The surface this nanobody covers lies on an Sm domain-containing protein from Nematocida ausubeli, where a short helix sits beside a stretch of beta strand. Every structure and binding effect here is a model's prediction, not an experimental finding.

Target: MNGYETLLHFLNKKITILVKCNGEMERVSGKLQGFDEHMNVLLCSKSSTVLYLTKHIIEYILPRENHS

Starting nanobody: EVQLVESGGGLVQPGGSLRLSCTTSTSMSLVPKAGWYRQAPGKQRELVASIISSGRTDYADSMKGRFTISRDNARNTVFLEMNNLTTEDTAVYYCNAFVRQPTGMSILYWGQGTQVTVSS

Backbone model:
């Protein structure tokens, strides 16, 4: 299953991504409000909506109910 | 700017049926996924049904085959057929649509909602 089809399942749900900023790795969580075919993602938190580019994302951490 | 307009809500008796419509201001060829959600007083907004561009649908378990989502691309409309309604189906119903922008990014939009009231 490709990444785009996977993100469709999590639209409007909270997801976590691992991003690399200035040599440091950081976990970012937010409600998935947009994305494209390159898996750039638009995440909404309480204070802001932020676009994250795939080139800065190390990992997409998506909830998995059937593999717990 | 994309706009979604819900219609078809109203007052209905238990056991009755309604068909909700959600008309988009953009072509449905640009909508990879659309859905219906509802929010009853004092409750959180919950998924009712969703449909992707290939026609695959997904339903919340509580709808138990009573509800049917469909899309009519020629009319830029997403429908929700609701049958065998009960008072527990009373809620504001919202449509949403995941819409591809000229930039290639798709963004989620919401309608303003339509009230459905099921009572004797």
């Amino acid at each position: 299953m490709n990444g785009y089809e996977t993100l469709l399942h999590f639209l409007n749900k909270k997801i976590t991504i691992l991003v690399k900023c200035n040599g440091e790795m950081e976990r970012v969580s937010g409600k998935l409000q947009g994305f494209d075919e390159h898996m750039n993602v638009l995440l909404c938190s309480k204070s802001s909506t932020v676009l994250y580019l795939t080139k800065h994302i190390i990992e997409y951490i998506l909830p998995r109910e059937n593999h717990s | 700017e994309v706009q979604l307009v819900e219609s078809g809500g109203g007052l209905v008796q238990p056991g009755g049926s309604l068909r909700l419509s959600c008309t988009t201001s953009t072509s449905m060829s640009l909508v990879p996924k659309a859905g219906w959600y509802r929010q009853a007083p004092g409750k959180q907004r919950e998924l009712v049904a969703s449909i992707i561009s290939s026609g695959r649908t997904d339903y919340a378990d509580s709808m138990k085959g009573r509800f049917t989502i469909s899309r009519d691309n020629a009319r830029n409309t997403v429908f929700l057929e609701m049958n065998n309604l009960t008072t527990e189906d009373t809620a504001v119903y919202y449509c949403n649509a995941f819409v591809r922008q000229p930039t290639g990014m798709s963004i989620l939009y919401w309608g303003q909602g339509t009230q459905v009231t099921v009572s004797s």

Numbering runs sequentially along each chain, and residues belong to the binder unless marked as the target's.

We begin with P32G/K33S/S106E. In CDR1, Pro32 grazes target Tyr4, and Lys33 rests against target Leu8 and hydrogen-bonds to its backbone. In CDR3, Ser106 shares a backbone hydrogen bond with target Phe35. True or false: these swaps boost predicted affinity? False; it falls sharply, and no reliable complex emerges. Losing the lysine's bond may contribute, but three swaps share the blame.

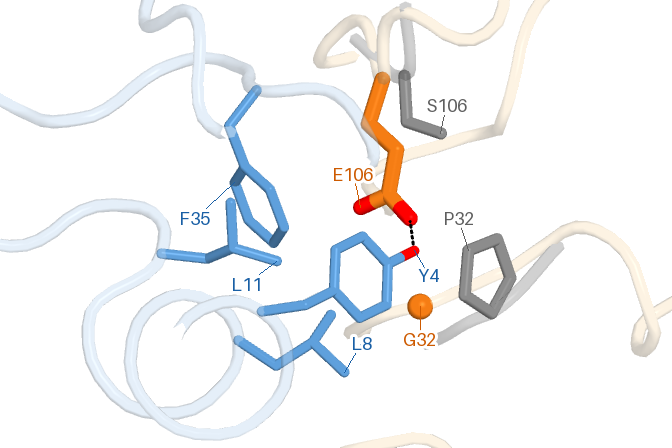
S106E and P32G near target Tyr4, Leu8 and Phe35, with old side chains gray, new ones orange and target residues blue. Only one of the repeated predictions is pictured each time, with dashes for its possible hydrogen bonds; the text follows the consensus of the predictions, so the two can differ.

Next comes F98W/M105R/I107S, all in CDR3. Phe98 lies against target Leu8, Leu11, Gly34 and Phe35, Met105 against target Phe35, Asp36, Asn40 and Leu51, and Ile107 brushes target Gln33 and Gly34. What happens to modelled binding? It gets much weaker, with no dependable pose. Extra bulk and charge may suit this largely greasy patch poorly.

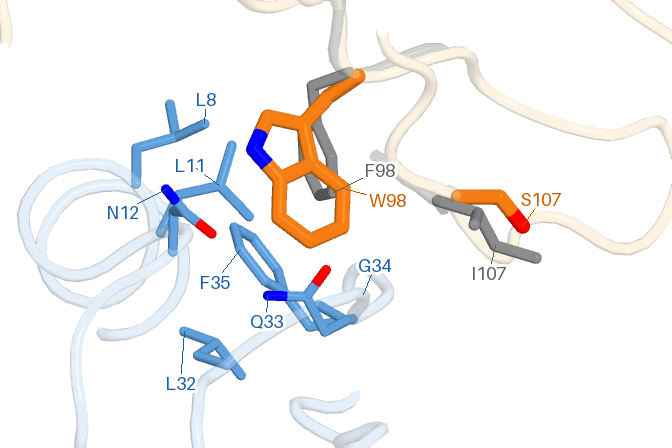
F98W and I107S, overlaid on the earlier pose, near target Leu11, Gly34 and Phe35.

Leu108, also in CDR3, touches target Leu11, Asn12 and Gln33, pairing backbones with the last. How does L108S affect the computed favourability of binding? It goes down, and the pose becomes uncertain. In this design, serine probably gives up packing without compensation.

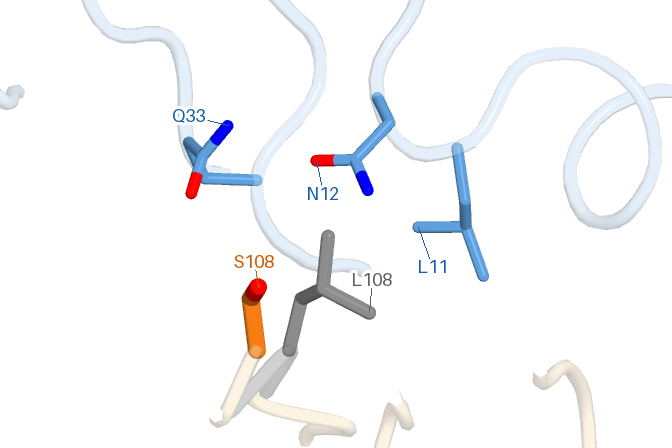
L108S beside target Leu11, Asn12 and Gln33.

S106A removes a hydroxyl from the serine whose backbone bonds to target Phe35. Is it a predicted upgrade or downgrade? A large downgrade, leaving no convincing pose. The contacts do not explain this, since alanine has the same backbone.

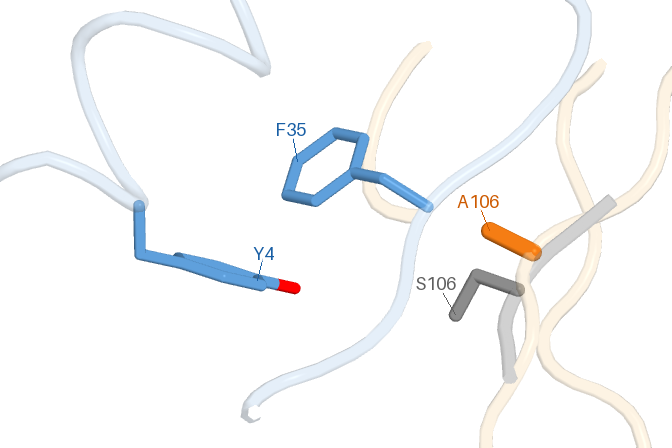
S106A beside target Tyr4 and Phe35.

Would L108H, replacing the leucine against target Leu11, Asn12 and Gln33, be a predicted gain or loss? A heavy loss, with no settled placement. A rigid, polar ring may fit poorly here.

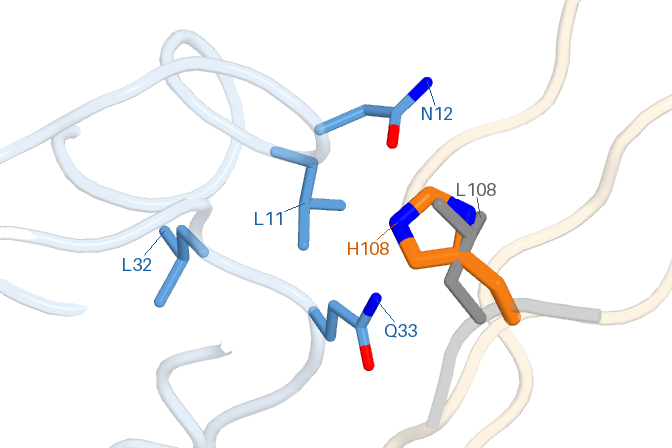
L108H beside target Leu11, Asn12 and Gln33.

S106T keeps the hydroxyl and adds a methyl at the backbone link to target Phe35. Can you tell whether it improves or worsens modelled binding? It worsens it greatly, and the pose is unreliable. Branching might crowd the pairing.

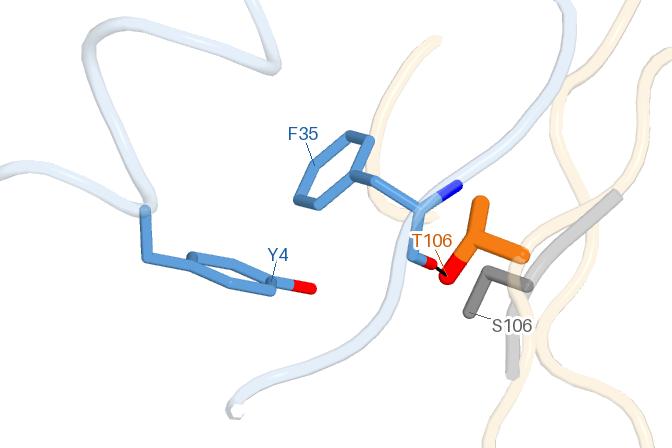
S106T near target Tyr4 and Phe35.

S106D puts an acid at that same link to target Phe35. True or false: predicted affinity rises? False; it drops steeply, without a trustworthy complex. Burying a charge could be costly, though neutral replacements have fared as badly.

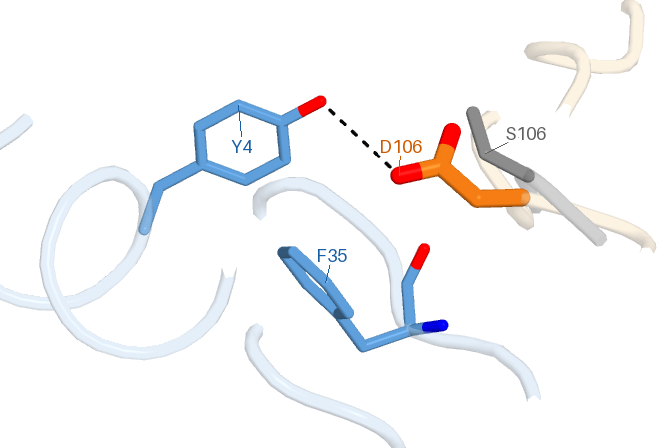
S106D near target Tyr4 and Phe35.

The starting design is still the running best. What happens to computed binding with P32R, at the proline skimming target Tyr4? It improves, and this becomes the running best. Arg32 only brushes target Tyr4 and Glu37, while Ile107 settles against target Leu42 and Lys33 loses its hydrogen bond. Attraction to the glutamate or a more flexible loop may help, but the contacts give no clear answer.

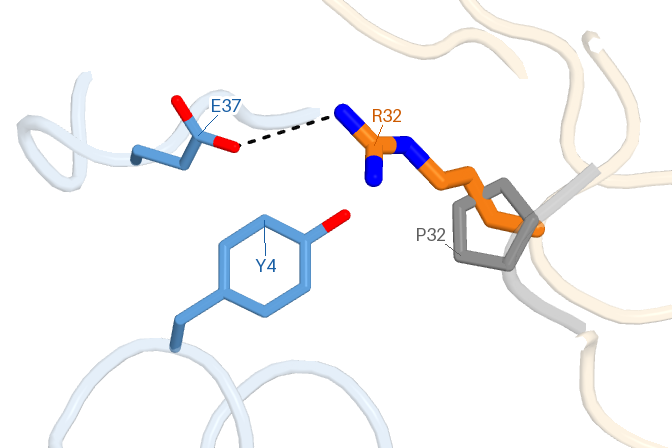
P32R near target Tyr4 and Glu37.

Now try F98L/P102R/M105F. Phe98 and Met105 flank target Phe35, while Pro102 has no lasting contact. How is the predicted favourability of binding affected? It goes down. Leu98 keeps only target Leu11 and Phe35, Arg102 finds no partner, and Phe105 spreads across more of the target, including Val41 and Leu42. Arg32 and Lys33 gain hydrogen bonds, while Ile107 leaves target Leu42. More contact need not mean a better fit, and no single swap can be blamed.

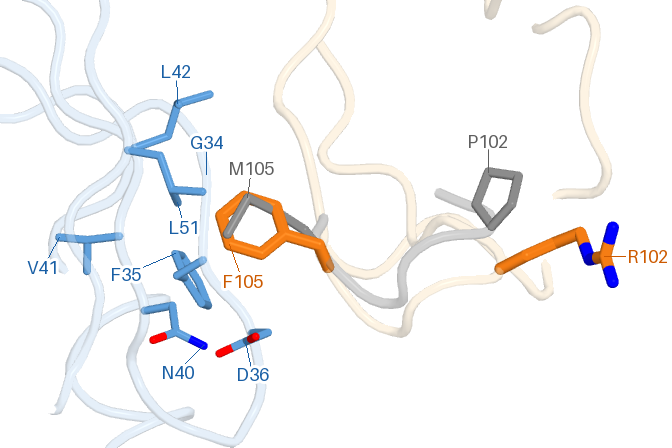
M105F and P102R, with target Phe35, Asp36, Leu42 and Leu51.

S106A returns, at the backbone link to target Phe35, now with Arg32 present. Is it an upgrade or a downgrade for modelled binding? A downgrade. The backbone bond survives, so the cause is unclear.

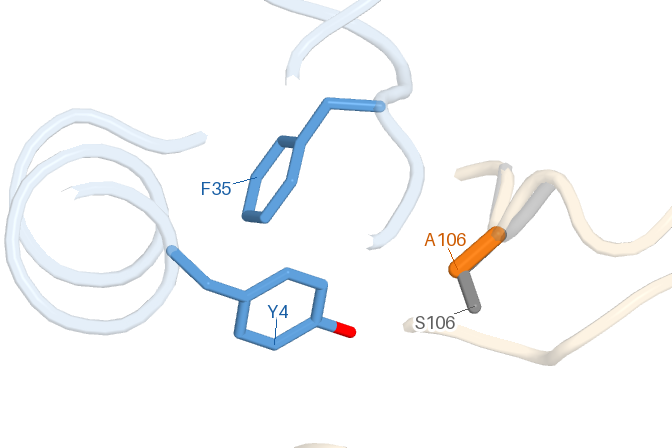
S106A alongside target Tyr4 and Phe35.

In T103S/S106A/L108S, Thr103 has no regular partner, Ser106 pairs with target Phe35, and Leu108 covers target Leu11, Asn12 and Gln33. Would the trio be a predicted gain or loss? A gain, and the new running best. Both backbone bonds persist, and Ser103 stays clear of the target. Ser108, Asn96 and framework Tyr37 all now hydrogen-bond to target Asn12, and Lys33 regains its bond to target Leu8. The smaller serine plausibly lets polar groups gather around the asparagine. Yet two of these swaps hurt alone in earlier designs, so the credit belongs to the combination.

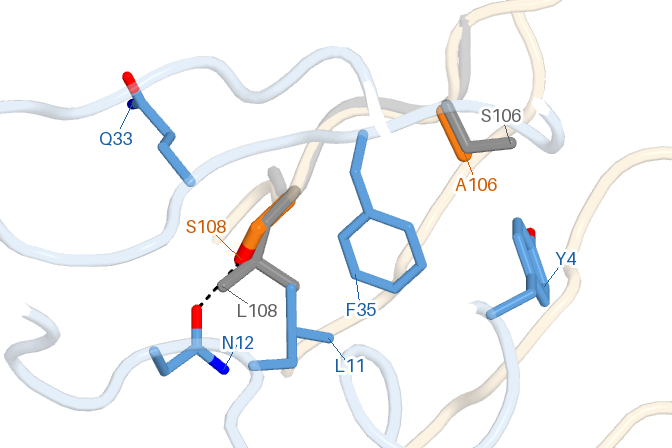
L108S and S106A with target Asn12, Gln33 and Phe35.

R32P/F98L/S108H changes the arginine grazing target Tyr4, the phenylalanine on target Leu8, Leu11 and Phe35, and the serine bonded to target Asn12. Can you tell whether predicted binding improves or worsens? It worsens severely, with no credible pose. Undoing the helpful arginine and retrying histidine are both suspects.

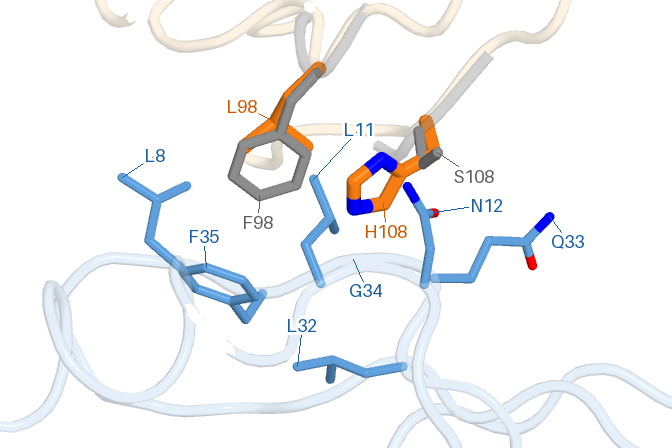
S108H and F98L, overlaid on the earlier pose, near target Leu11, Asn12 and Phe35.

K33M/I52E/F98S alters three residues touching target Leu8: Lys33, Phe98 and, faintly, Ile52 in CDR2. True or false: computed affinity goes up? False; it plunges, and the binder has no clear placement. The swaps probably sacrifice both a hydrogen bond and hydrophobic cover.

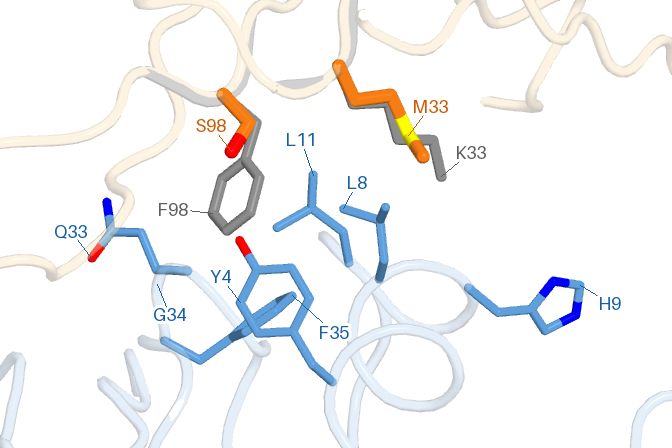
F98S and K33M, overlaid on the earlier pose, near target Leu8, Leu11 and Phe35.

What happens to predicted binding with K33L alone, at the lysine that touches and bonds to target Leu8? It weakens greatly, leaving the pose in doubt. Leucine is greasy but has no side-chain donor, which suggests that the lysine's reach and amino group matter.

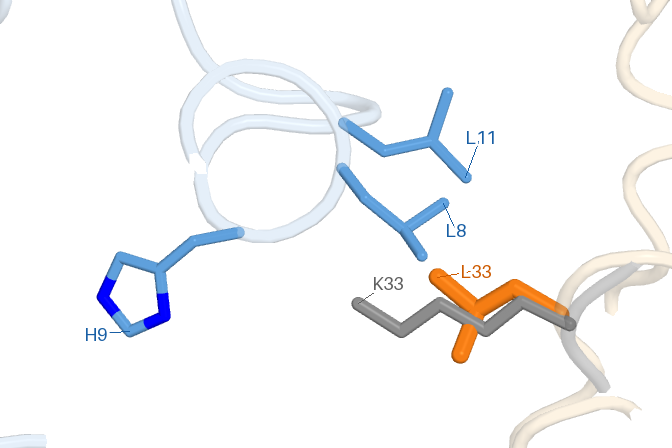
K33L, overlaid on the earlier pose, near target Leu8, His9 and Leu11.

F98L by itself trims the ring lying on target Leu8, Leu11 and Phe35. How does the modelled favourability of binding respond? It goes up, and the swap joins the running best. Leu98 keeps target Leu11 and Phe35 but releases Leu8, and Met105 leaves target Leu51. Fewer contacts hardly explain the gain, though a smaller hydrophobe may sit more comfortably. The earlier setbacks involving F98L may owe more to its companions or background.

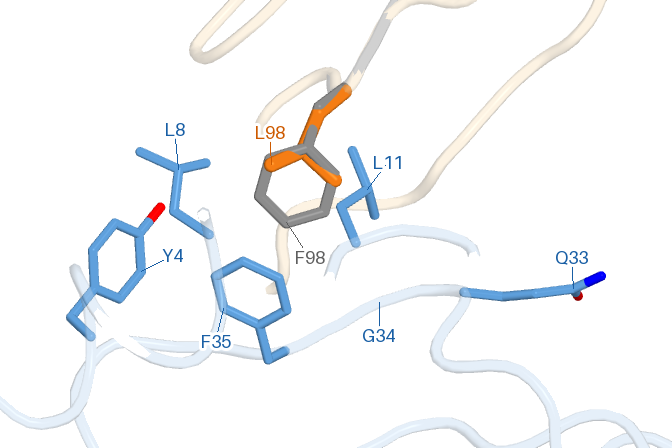
F98L among target Leu8, Leu11 and Phe35.

Consider R32N/M105Y/A106F. Arg32 skims target Tyr4, Met105 lies along target Gly34, Phe35 and Asp36, and Ala106 pairs with target Phe35. Is this a predicted upgrade or downgrade? A major downgrade, with no reliable pose. Two adjacent rings may overcrowd the strand, though losing the arginine could also count.

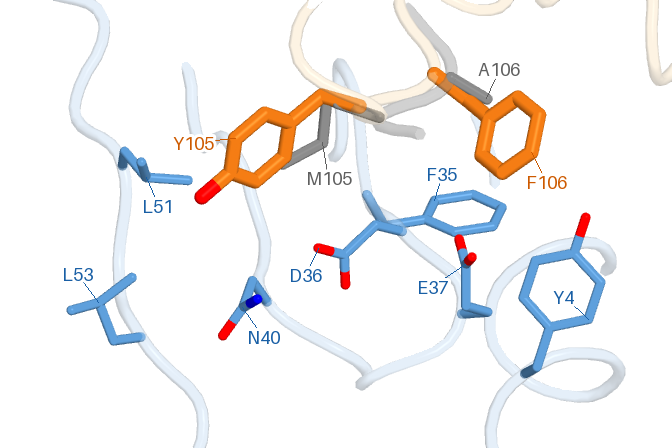
M105Y and A106F near target Tyr4, Phe35 and Asp36.

R32L/M105L/I107R changes that same arginine and methionine, plus the isoleucine lightly touching target Gln33, Gly34 and Leu42. Would it be a gain or a loss for computed binding? A large loss. Leu32 still grazes target Tyr4, Leu105 holds only target Phe35, and Arg107 leans on target Leu42. Shorter reach at 105 and a charge beside leucine are plausible costs.

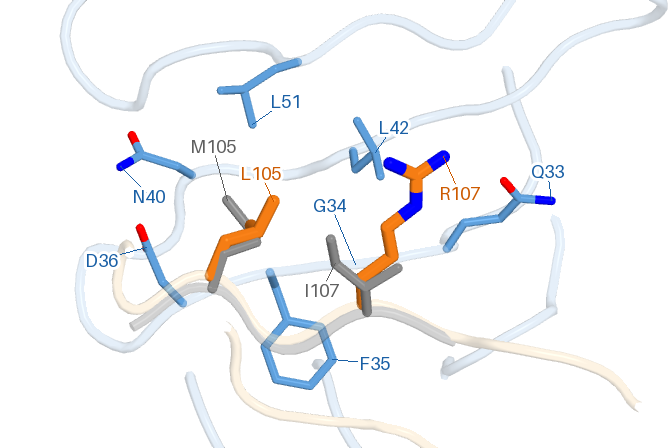
M105L and I107R near target Phe35, Asp36 and Leu42.

I52T/A106S/S108L replaces the isoleucine brushing target Leu8 and restores the original residues at the links to target Phe35 and Gln33, where Ser108 also bonds to target Asn12. Can you tell whether modelled binding improves or worsens? It worsens. Thr52 loses contact, both backbone bonds remain, and Leu108 recovers its packing, but all three hydrogen bonds to target Asn12 vanish. That supports the value of this polar network without isolating it.

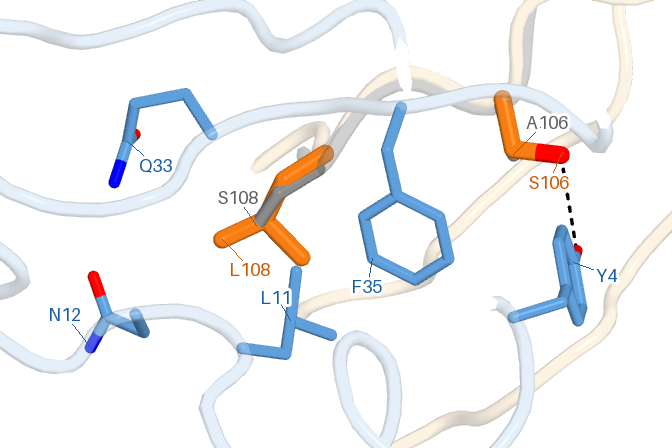
S108L and A106S with target Leu11, Asn12 and Phe35.

In I52L/G104S/A106I, Ile52 grazes target Leu8, Gly104 skims target Phe35 and Asp36, and Ala106 pairs with target Phe35. True or false: predicted affinity increases? False; it falls a long way. Ser104 and Ile106 keep the old contacts, but Leu52 and Lys33 both leave target Leu8, and Tyr37 loses its bond to target Asn12. Added bulk may shift the whole binder.

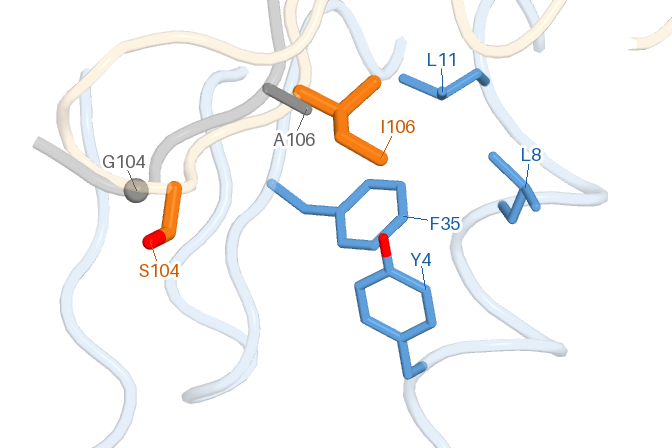
A106I and G104S near target Tyr4, Leu8 and Phe35.

The best design overall carries P32R/F98L/T103S/S106A/L108S. It has a confidently modelled interface and is predicted to bind far better than the start.

Final nanobody: EVQLVESGGGLVQPGGSLRLSCTTSTSMSLVRKAGWYRQAPGKQRELVASIISSGRTDYADSMKGRFTISRDNARNTVFLEMNNLTTEDTAVYYCNALVRQPSGMAISYWGQGTQVTVSS

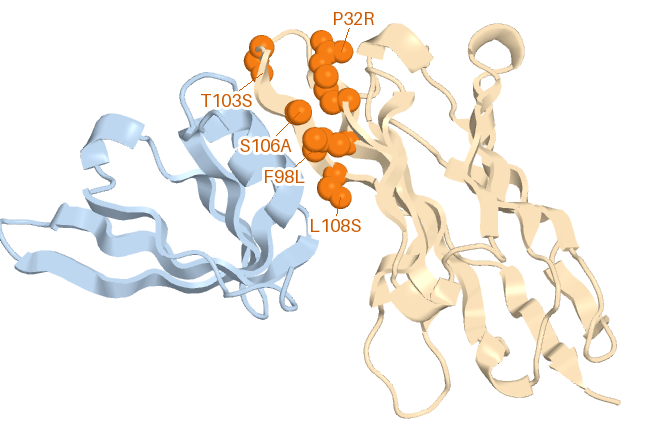
The final complex, with the target pale blue, the binder pale orange and side chains that differ from the start as orange spheres.

The predictions favor a CDR3 that pairs its backbone with target Phe35 and Gln33 through small residues, Ala106 and Ser108, introduced together with Ser103. Target Asn12 appears to want polar partners, supplied by Ser108, Asn96 and Tyr37, with Trp110 packed alongside. The greasy surface suits a modest hydrophobe at 98, where leucine meets target Leu11 and Phe35, and a flexible Met105 along target Gly34 to Asp36. At the helix, the predictions favor Lys33 reaching the backbone of target Leu8, with arginine preferred to proline at 32.

They argue against leucine at 33, histidine at 108, and acidic, branched or bulky residues at 106, though several of these were tried only in groups. Because the same swap can fare differently in different company, neighbouring positions are best judged together.